Scientist: What surface does this minibinder cover on its target, a glycosyltransferase from Enterobacteriaceae?

Colleague: A largely hydrophobic stretch of helices, bordered by loops that carry aromatic and positively charged side chains. The structures and changes in binding we discuss are all predictions, not measurements.

Scientist: The target sequence is MNILHVTNTISEGGVESFLLQLLPQLNRHHKCSLFVLNKNKIDMASMFMNNGVPVIHNKYKSIYNPLVVLHLFGIAKNYDVIHSHLFPTQYYTAVLKLLFLFTNKKIKFVTTEHCTTNKRRRPLFKLIEKLVYSSYNKIIGVSDAATQNLKKWIDISDNKVVTIHNGIDIRSILSASSYSKATFGIPEEQFVLCMTARFFEQKDHSSLIKAMQFLPDNIVLLLIGSGNKFEESIKLCETLKLQNRIKFLGRRRDVYSIIKLADICILSTHYEGFPVSILEYFCAGKPVIATNVDGVNEMLDDSSLLCNPNDPHDLACKILNLSMDNNKMNKESERNRMIIEKYSLENMTENYLQIYECLFEQLK

The three-helix binder starts as SELEELRAQFLEFADKLEKRAARELDGEDLEEVRFFASLLRIYASVLIESRYDDRDYVRQVKRILSENIAWLDEN

A model of the two together, with the target as the first chain:
């Protein structure tokens, strides 16, 4: 079976990392290729190709050039399954299906909904999206919230939509070396928070940085990641005079070892699909506090661990209360180690394979 | 004539959708609607007579287009 995945970019991001984990595994069973719309955002191209996944670049400069659909038509005719990720690829592949209706090609179309909402959930886009989502043979939501919100948005047959949760490489996290607090110049008596995330518009590092104002001086924060909001966040930290309590570590290759150092792991965010960072925290056995948004709140079933969005004071209260409750800390650590077993990369891969194999049998 | 009807529905929807968006949207939102309208016009321009296997899907597309055009006319 030949499978073409279609995405916007292969630079830094959650969907890009998701594809880098999934596609090599799928390629062990079928032939997988990746089409990338933005030929200027291709930092990860060698990683895909080194894992046996060919990368095909868009021939047009603009990712919104509608002639891209004709370029895709010429490529897609060689595949059994086309699998889109994100806007605008979801719109391109929907029209691509229409082009193939008048051919003898029997191609199946799949999409993955990576977020629980987006800015296009508005009336005029509903007319467009009824047409777009009707084109897919199968729609995969990365969380129950993603699936249910899509059903509320447009009328979709229940047999078209399935939840497949994101998975992680459990073994690589468990095998990572543990650091001591001394590695980062942190006194043993200090309490360590960490958040690992890109510094992009989706994440809310600002609320976490501000929350540090309300926390005791023995609580320190490690921020792992970079992005277009990185310098702005450093400036906020300086304005609030928190430089001695917040360490901006930038991009790290040893992320899992740093997560293992933390006492509590944080995800402060505006929206999510099913955040891999929380799965990484779970795998490291860390108590987690996160923003109460769709996709996140199905991972944490205790309101004392979920803070109000854009609310530094509530976030600080949740952190402080948990930090003073050793029994709760231990219970959360144990819970998180137990639940991660169902979110393995192997389980996620098998669920995607079952979708493709079911659709391929329908081609016969 | 089924292809001519489908082509006409796509062009009518694209035109009415873009006109409505120009009145109600601006910036990036308007450009995203224009992008989709352009995709529909490309599809309509390359639509050719050929055999197709998915008659149920074609019927569904025609129904959705008719409903969308009616909504735009009423609202």
């Amino acid at each position: 079976m030949n499978i073409l995945h279609v995405t916007n970019t292969i630079s830094e991001g959650g969907v890009e990392s998701f594809l880098l984990q999934l596609l090599p595994q799928l390629n062990r069973h079928h032939k997988c290729s990746l089409f990338v719309l933005n030929k200027n955002k291709i930092d990860m191209a060698s990683m895909f190709m080194n894992n046996g996944v060919p990368v095909i670049h868009n021939k047009y400069k603009s990712i919104y050039n509608p002639l891209v659909v004709l370029h895709l038509f010429g490529i897609a005719k060689n595949y059994d399954v086309i699998h889109s990720h994100l806007f605008p690829t979801q719109y391109y592949t929907a029209v691509l299906k229409l082009l193939f209706l008048f051919t003898n090609k029997k191609i199946k179309f799949v999409t993955t909904e990576h977020c629980t909402t987006n800015k296009r959930r508005r009336p005029l886009f509903k007319l467009i999206e009824k047409l777009v989502y009707s084109s897919y043979n199968k729609i995969i939501g990365v969380s129950d919230a993603a699936t249910q919100n899509l059903k509320k948005w447009i009328d979709i047959s229940d047999n078209k939509v399935v939840t497949i949760h994101n998975g992680i490489d459990i073994r690589s996290i468990l095998s990572a070396s543990s650091y001591s607090k001394a590695t980062f110049g942190i006194p043993e008596e200090q309490f360590v928070l960490c958040m690992t995330a890109r510094f992009f518009e989706q994440k809310d590092h600002s609320s976490l940085i501000k929350a540090m104002q309300f926390l005791p001086d023995n609580i320190v924060l490690l921020l792992i990641g970079s992005g277009n909001k990185f310098e702005e966040s450093i400036k906020l930290c300086e304005t609030l005079k928190l430089q001695n309590r917040i360490k901006f570590l930038g991009r790290r290759r040893d992320v899992y070892s740093i997560i293992k150092l933390a006492d509590i792991c944080i995800l402060s965010t505006h929206y999510e699909g099913f955040p891999v960072s929380i799965l990484e925290y779970f795998c490291a056995g860390k108590p987690v506090i996160a923003t109460n948004v769709d996709g996140v709140n199905e991972m944490l079933d205790d309101s004392s661990l979920l803070c109000n969005p854009n609310d530094p004071h509530d976030l600080a209260c949740k952190i402080l209360n948990l930090s003073m409750d050793n029994n709760k800390m231990n219970k959360e650590s144990e819970r998180n180690r137990m639940i991660i077993e169902k979110y393995s990369l192997e389980n996620m891969t098998e669920n995607y394979l079952q979708i493709y194999e079911c659709l391929f049998e329908q081609l016969k | 004539s089924e292809l001519e009807e489908l082509r006409a529905q796509f062009l009518e929807f694209a035109d009415k959708l873009e006109k409505r968006a120009a009145r109600e949207l601006d910036g990036e939102d308007l450009e995203e609607v224009r992008f989709f309208a352009s995709l529909l016009r490309i599809y309509a321009s390359v639509l050719i007579e050929s055999r197709y296997d998915d008659r149920d899907y074609v019927r569904q597309v025609k129904r959705i287009l008719s409903e969308n055009i009616a909504w735009l006319d009423e609202n």

What about the mutation E32R, in the binder's second helix?

Colleague: E32 rests against target F87 and F125 and forms salt bridges with K119 and R120. The mutation is predicted to weaken binding severely. Arginine keeps the aromatic contacts but loses the bridges, and binder E28 also lets go of K119. A positive charge is probably repelled by this basic edge.

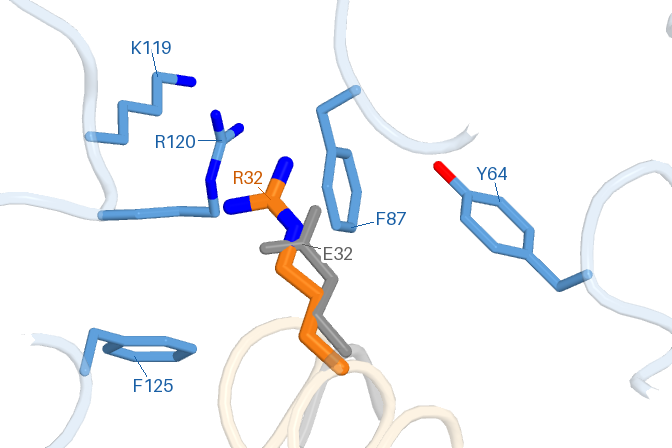
Binder E32R near target F87, K119, R120 and F125, with the old side chain gray, the new one orange and target residues blue. Only one of the repeated predictions is pictured each time, with dashes for its possible hydrogen bonds; the text follows the consensus of the predictions, so the two can differ.

Scientist: And F13L/R51K?

Colleague: F13, in the first helix, lies against target L127, while loop residue R51 only grazes L101, F102 and T103. This mutant is predicted to be very damaging. L13 merely brushes target L131, and K51 skims F102. Leucine may be too short to replace the ring, though the mutations' effects cannot be separated.

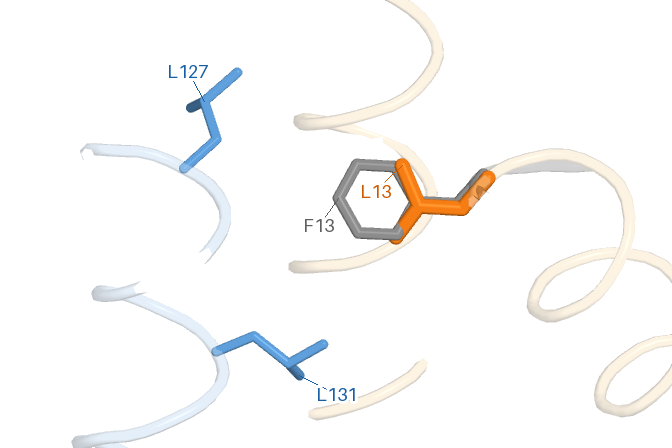
Binder F13L with target L127 and L131.

Scientist: What happens with L25Y/L39I?

Colleague: Loop residue L25 touches target L124, and L39, in the second helix, nestles among P66, V69, Y91, Y92 and V95. Predicted binding falls sharply. The binder shifts, with Y25 hydrogen-bonding to target R122 and I39 meeting V95 and I128, while several first-helix contacts disappear. Either the larger ring or isoleucine's branch near the backbone could upset the fit.

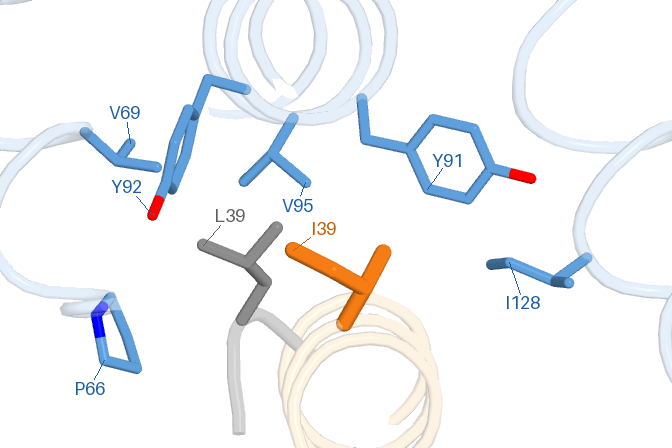
Binder L39I with target P66, V69, Y91, Y92, V95 and I128.

Scientist: How about F35W?

Colleague: F35, also in the second helix, sits among target Y64, F87, P88, Y91 and Y92. The mutation is predicted to strengthen binding, so this becomes the best design so far. Tryptophan keeps those neighbours, reaches P66 and hydrogen-bonds to Y92. Its broader ring and NH group probably suit this aromatic pocket, even though binder E32 loses its bridge to target R120.

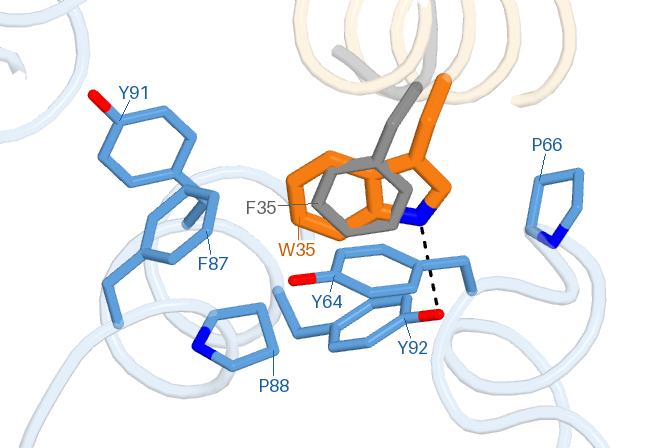
Binder F35W among target Y64, P66, F87, P88, Y91 and Y92.

Scientist: With W35 carried forward, what does V61H do?

Colleague: V61, in the third helix, contacts target L131. Histidine is predicted to be highly damaging. It meets target L98 instead, and binder Y57 loses touch with S134 and S135. A bulkier, polar ring may crowd a space suited to a small hydrophobic group.

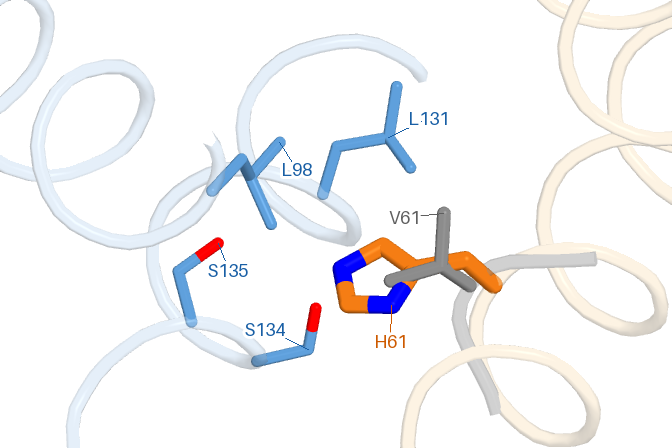
Binder V61H with target L98, L131, S134 and S135.

Scientist: And W35K/V61Y?

Colleague: That replaces the tryptophan in the aromatic pocket along with the valine against target L131. Binding is predicted to be far weaker. No reliable bound arrangement emerges, so there are no new contacts to interpret. Charge in the pocket and bulk at binder position 61 are both plausible causes.

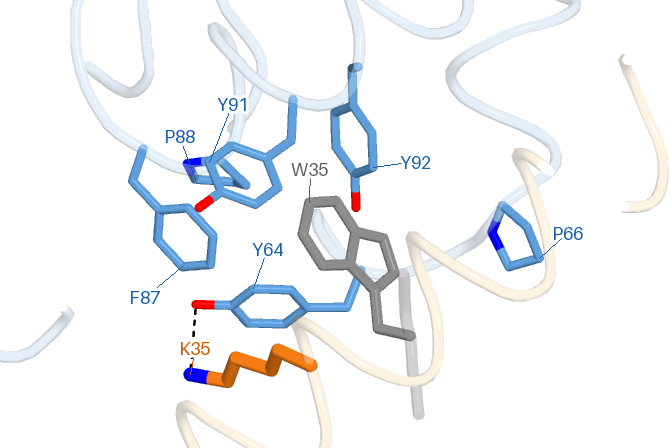
Binder W35K with target Y64, P66, F87, P88, Y91 and Y92.

Scientist: What about Y57K?

Colleague: Y57, in the third helix, spreads across target K97, L98, L101, S134 and S135. This mutation is predicted to weaken binding greatly. Lysine retains only L101. A slender chain probably cannot cover the same area as the ring, and its charge may sit poorly near target K97.

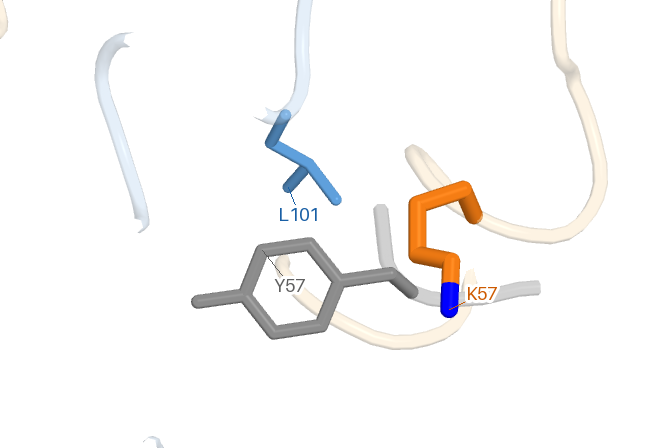
Binder Y57K beside target L101, with the old binder laid onto the new pose.

Scientist: And Y57P, at the same position?

Colleague: It removes the same broadly seated tyrosine and is predicted to be damaging, though less so than lysine. Proline also contacts only target L101. Since both replacements give up the same contacts, loss of the ring is the likely shared cause.

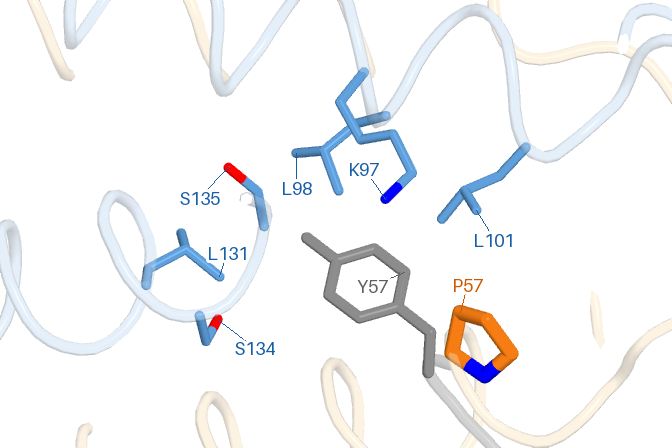
Binder Y57P with target K97, L98, L101, L131, S134 and S135.

Scientist: How does A21Y/Y43S fare?

Colleague: A21, in the first helix, hardly reaches target L124, while Y43, in the second, leans on L98, L99 and F102. The pair is predicted to weaken binding. Y21 contacts target L124 and hydrogen-bonds to its backbone, but binder L17 and R20 lose that leucine. S43 only brushes target V95 and L99. The new contact may not make up for uncovering the hydrophobic patch, although neither mutation appears alone.

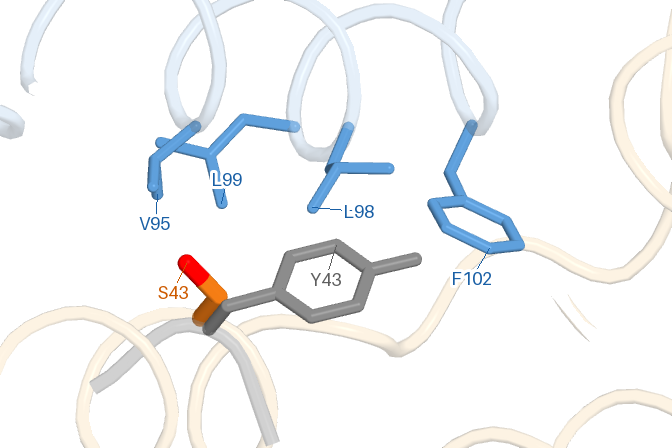
Binder Y43S with target V95, L98, L99 and F102.

Scientist: What about L25G alone?

Colleague: L25 is the loop leucine against target L124. The prediction is a large loss of binding. Glycine makes no lasting target contact, and binder D29 loses its salt bridge to K119. Removing the side chain probably both exposes L124 and loosens the loop leading into the second helix.

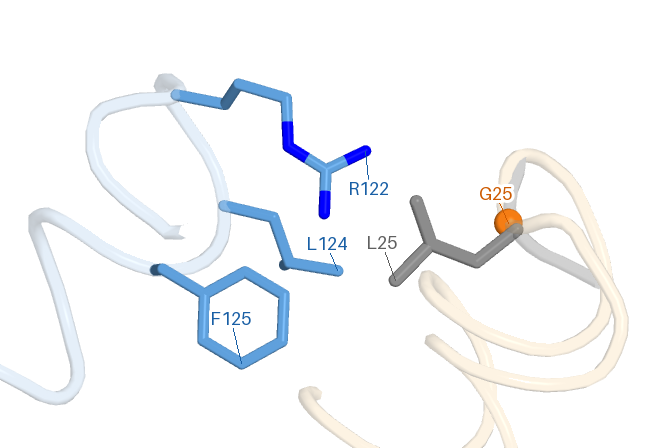
Binder L25G near target R122, L124 and F125.

Scientist: And L6M/A21I?

Colleague: Both are in the first helix, with L6 just skimming target F102 and A21 skimming L124. Together they are predicted to be severely damaging. The binder has no dependable placement, and such light original contacts don't explain why.

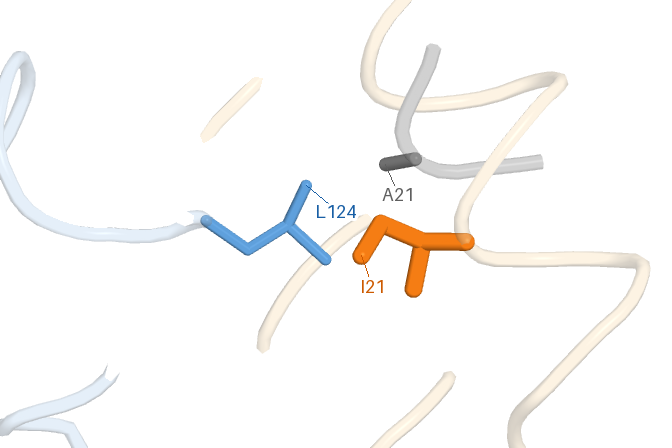
Binder A21I beside target L124.

Scientist: What does L39V/E49F do?

Colleague: L39 now touches target P66, V69, Y92 and V95, and loop residue E49 grazes F102. Predicted binding weakens. V39 keeps the same neighbours, and F49 still only grazes F102. Valine may fill the space less well, and binder E67 loses a salt bridge to target K130, but the contacts give no clear cause.

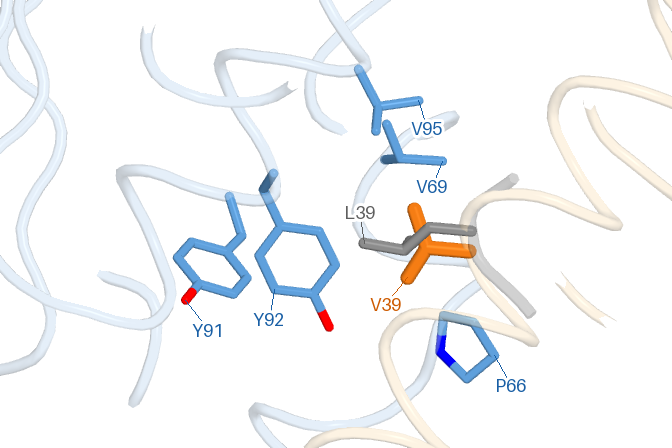
Binder L39V with target P66, V69, Y91, Y92 and V95.

Scientist: How about L3M/D53Y?

Colleague: L3, near the binder's start, touches target F102, and loop residue D53 forms a salt bridge with target K106. This mutant is predicted to be advantageous and becomes the best design so far. The bridge is gone, but M3 and Y53 both lie against F102. Binder S50 gains a hydrogen bond to F102's backbone, and Y52 reaches target N104. Enclosing the phenylalanine more fully may outweigh the lost bridge, though neither mutation can take the credit alone.

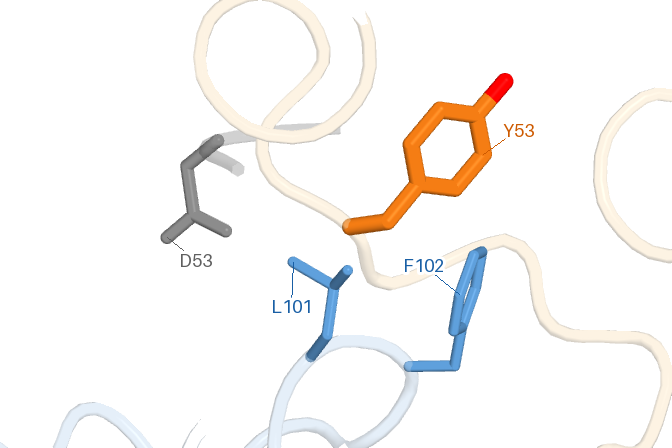
Binder D53Y near target L101 and F102, with the old binder laid onto the new pose.

Scientist: Keeping M3, W35 and Y53, what about E24Q/F36L?

Colleague: E24, in the first helix, lightly touches target L124. F36, in the second, fits among Y91, I128, L131 and V132. The mutant is predicted to weaken binding drastically. Q24 remains peripheral, while L36 keeps Y91 and I128 but loses L131 and V132. An underfilled hydrophobic pocket seems likely, although removing E24's charge could contribute.

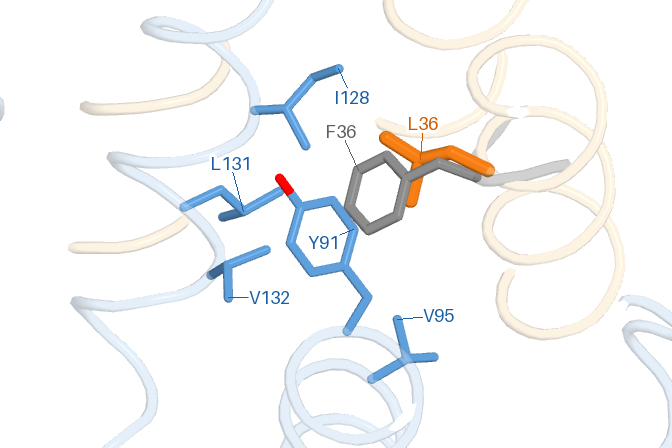
Binder F36L with target Y91, V95, I128, L131 and V132.

Scientist: And D54S?

Colleague: D54, in the loop before the third helix, makes only glancing contact with target L101. Serine is predicted to be damaging. Its contact is just as faint, and the small changes elsewhere don't explain the result.

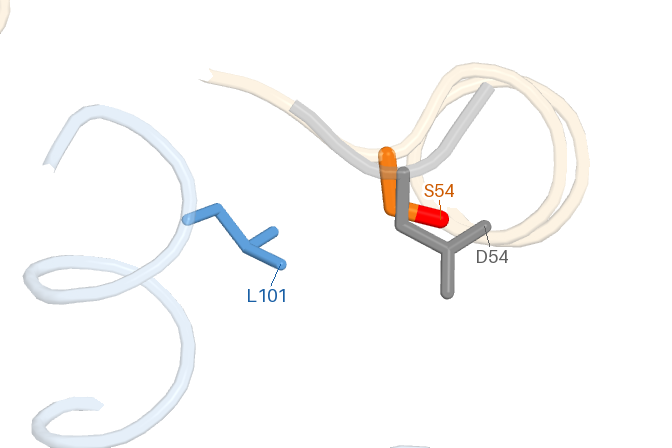
Binder D54S beside target L101.

Scientist: Which design is best overall?

Colleague: L3M/F35W/D53Y, which has a confidently modelled interface and is predicted to bind far better than the starting design. Its sequence is SEMEELRAQFLEFADKLEKRAARELDGEDLEEVRWFASLLRIYASVLIESRYYDRDYVRQVKRILSENIAWLDEN

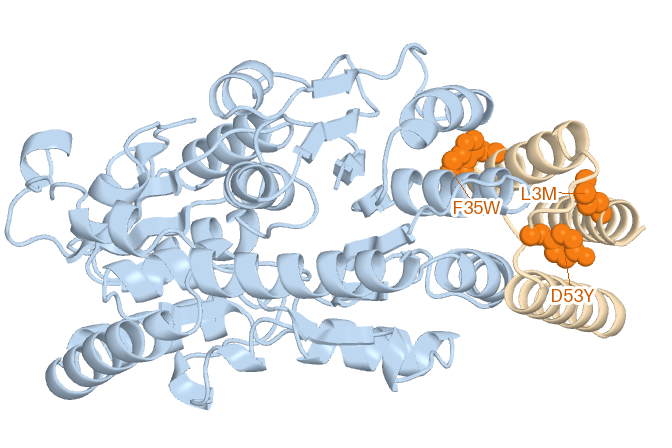
The whole final complex, with the target pale blue, the binder pale orange and side chains that differ from the start as orange spheres.

Scientist: So what does this target want from a binder?

Colleague: The predictions favor a large aromatic at binder position 35, with tryptophan preferred to phenylalanine in the pocket around target Y92. They also favor tyrosine at 57 across target L98 and L101, leucine at 25 against L124, valine over histidine at 61, and an acid at 32 facing K119.

Paired mutations give less certain support for keeping binder F13, F36, L39 and Y43 on the hydrophobic surface, and for placing M3 and Y53 around target F102. The predictions argue against positive charge facing the basic edge, shrinking the hydrophobic anchors and crowding position 61. They also favor keeping binder D54, so a faint contact does not mean a position is free to change.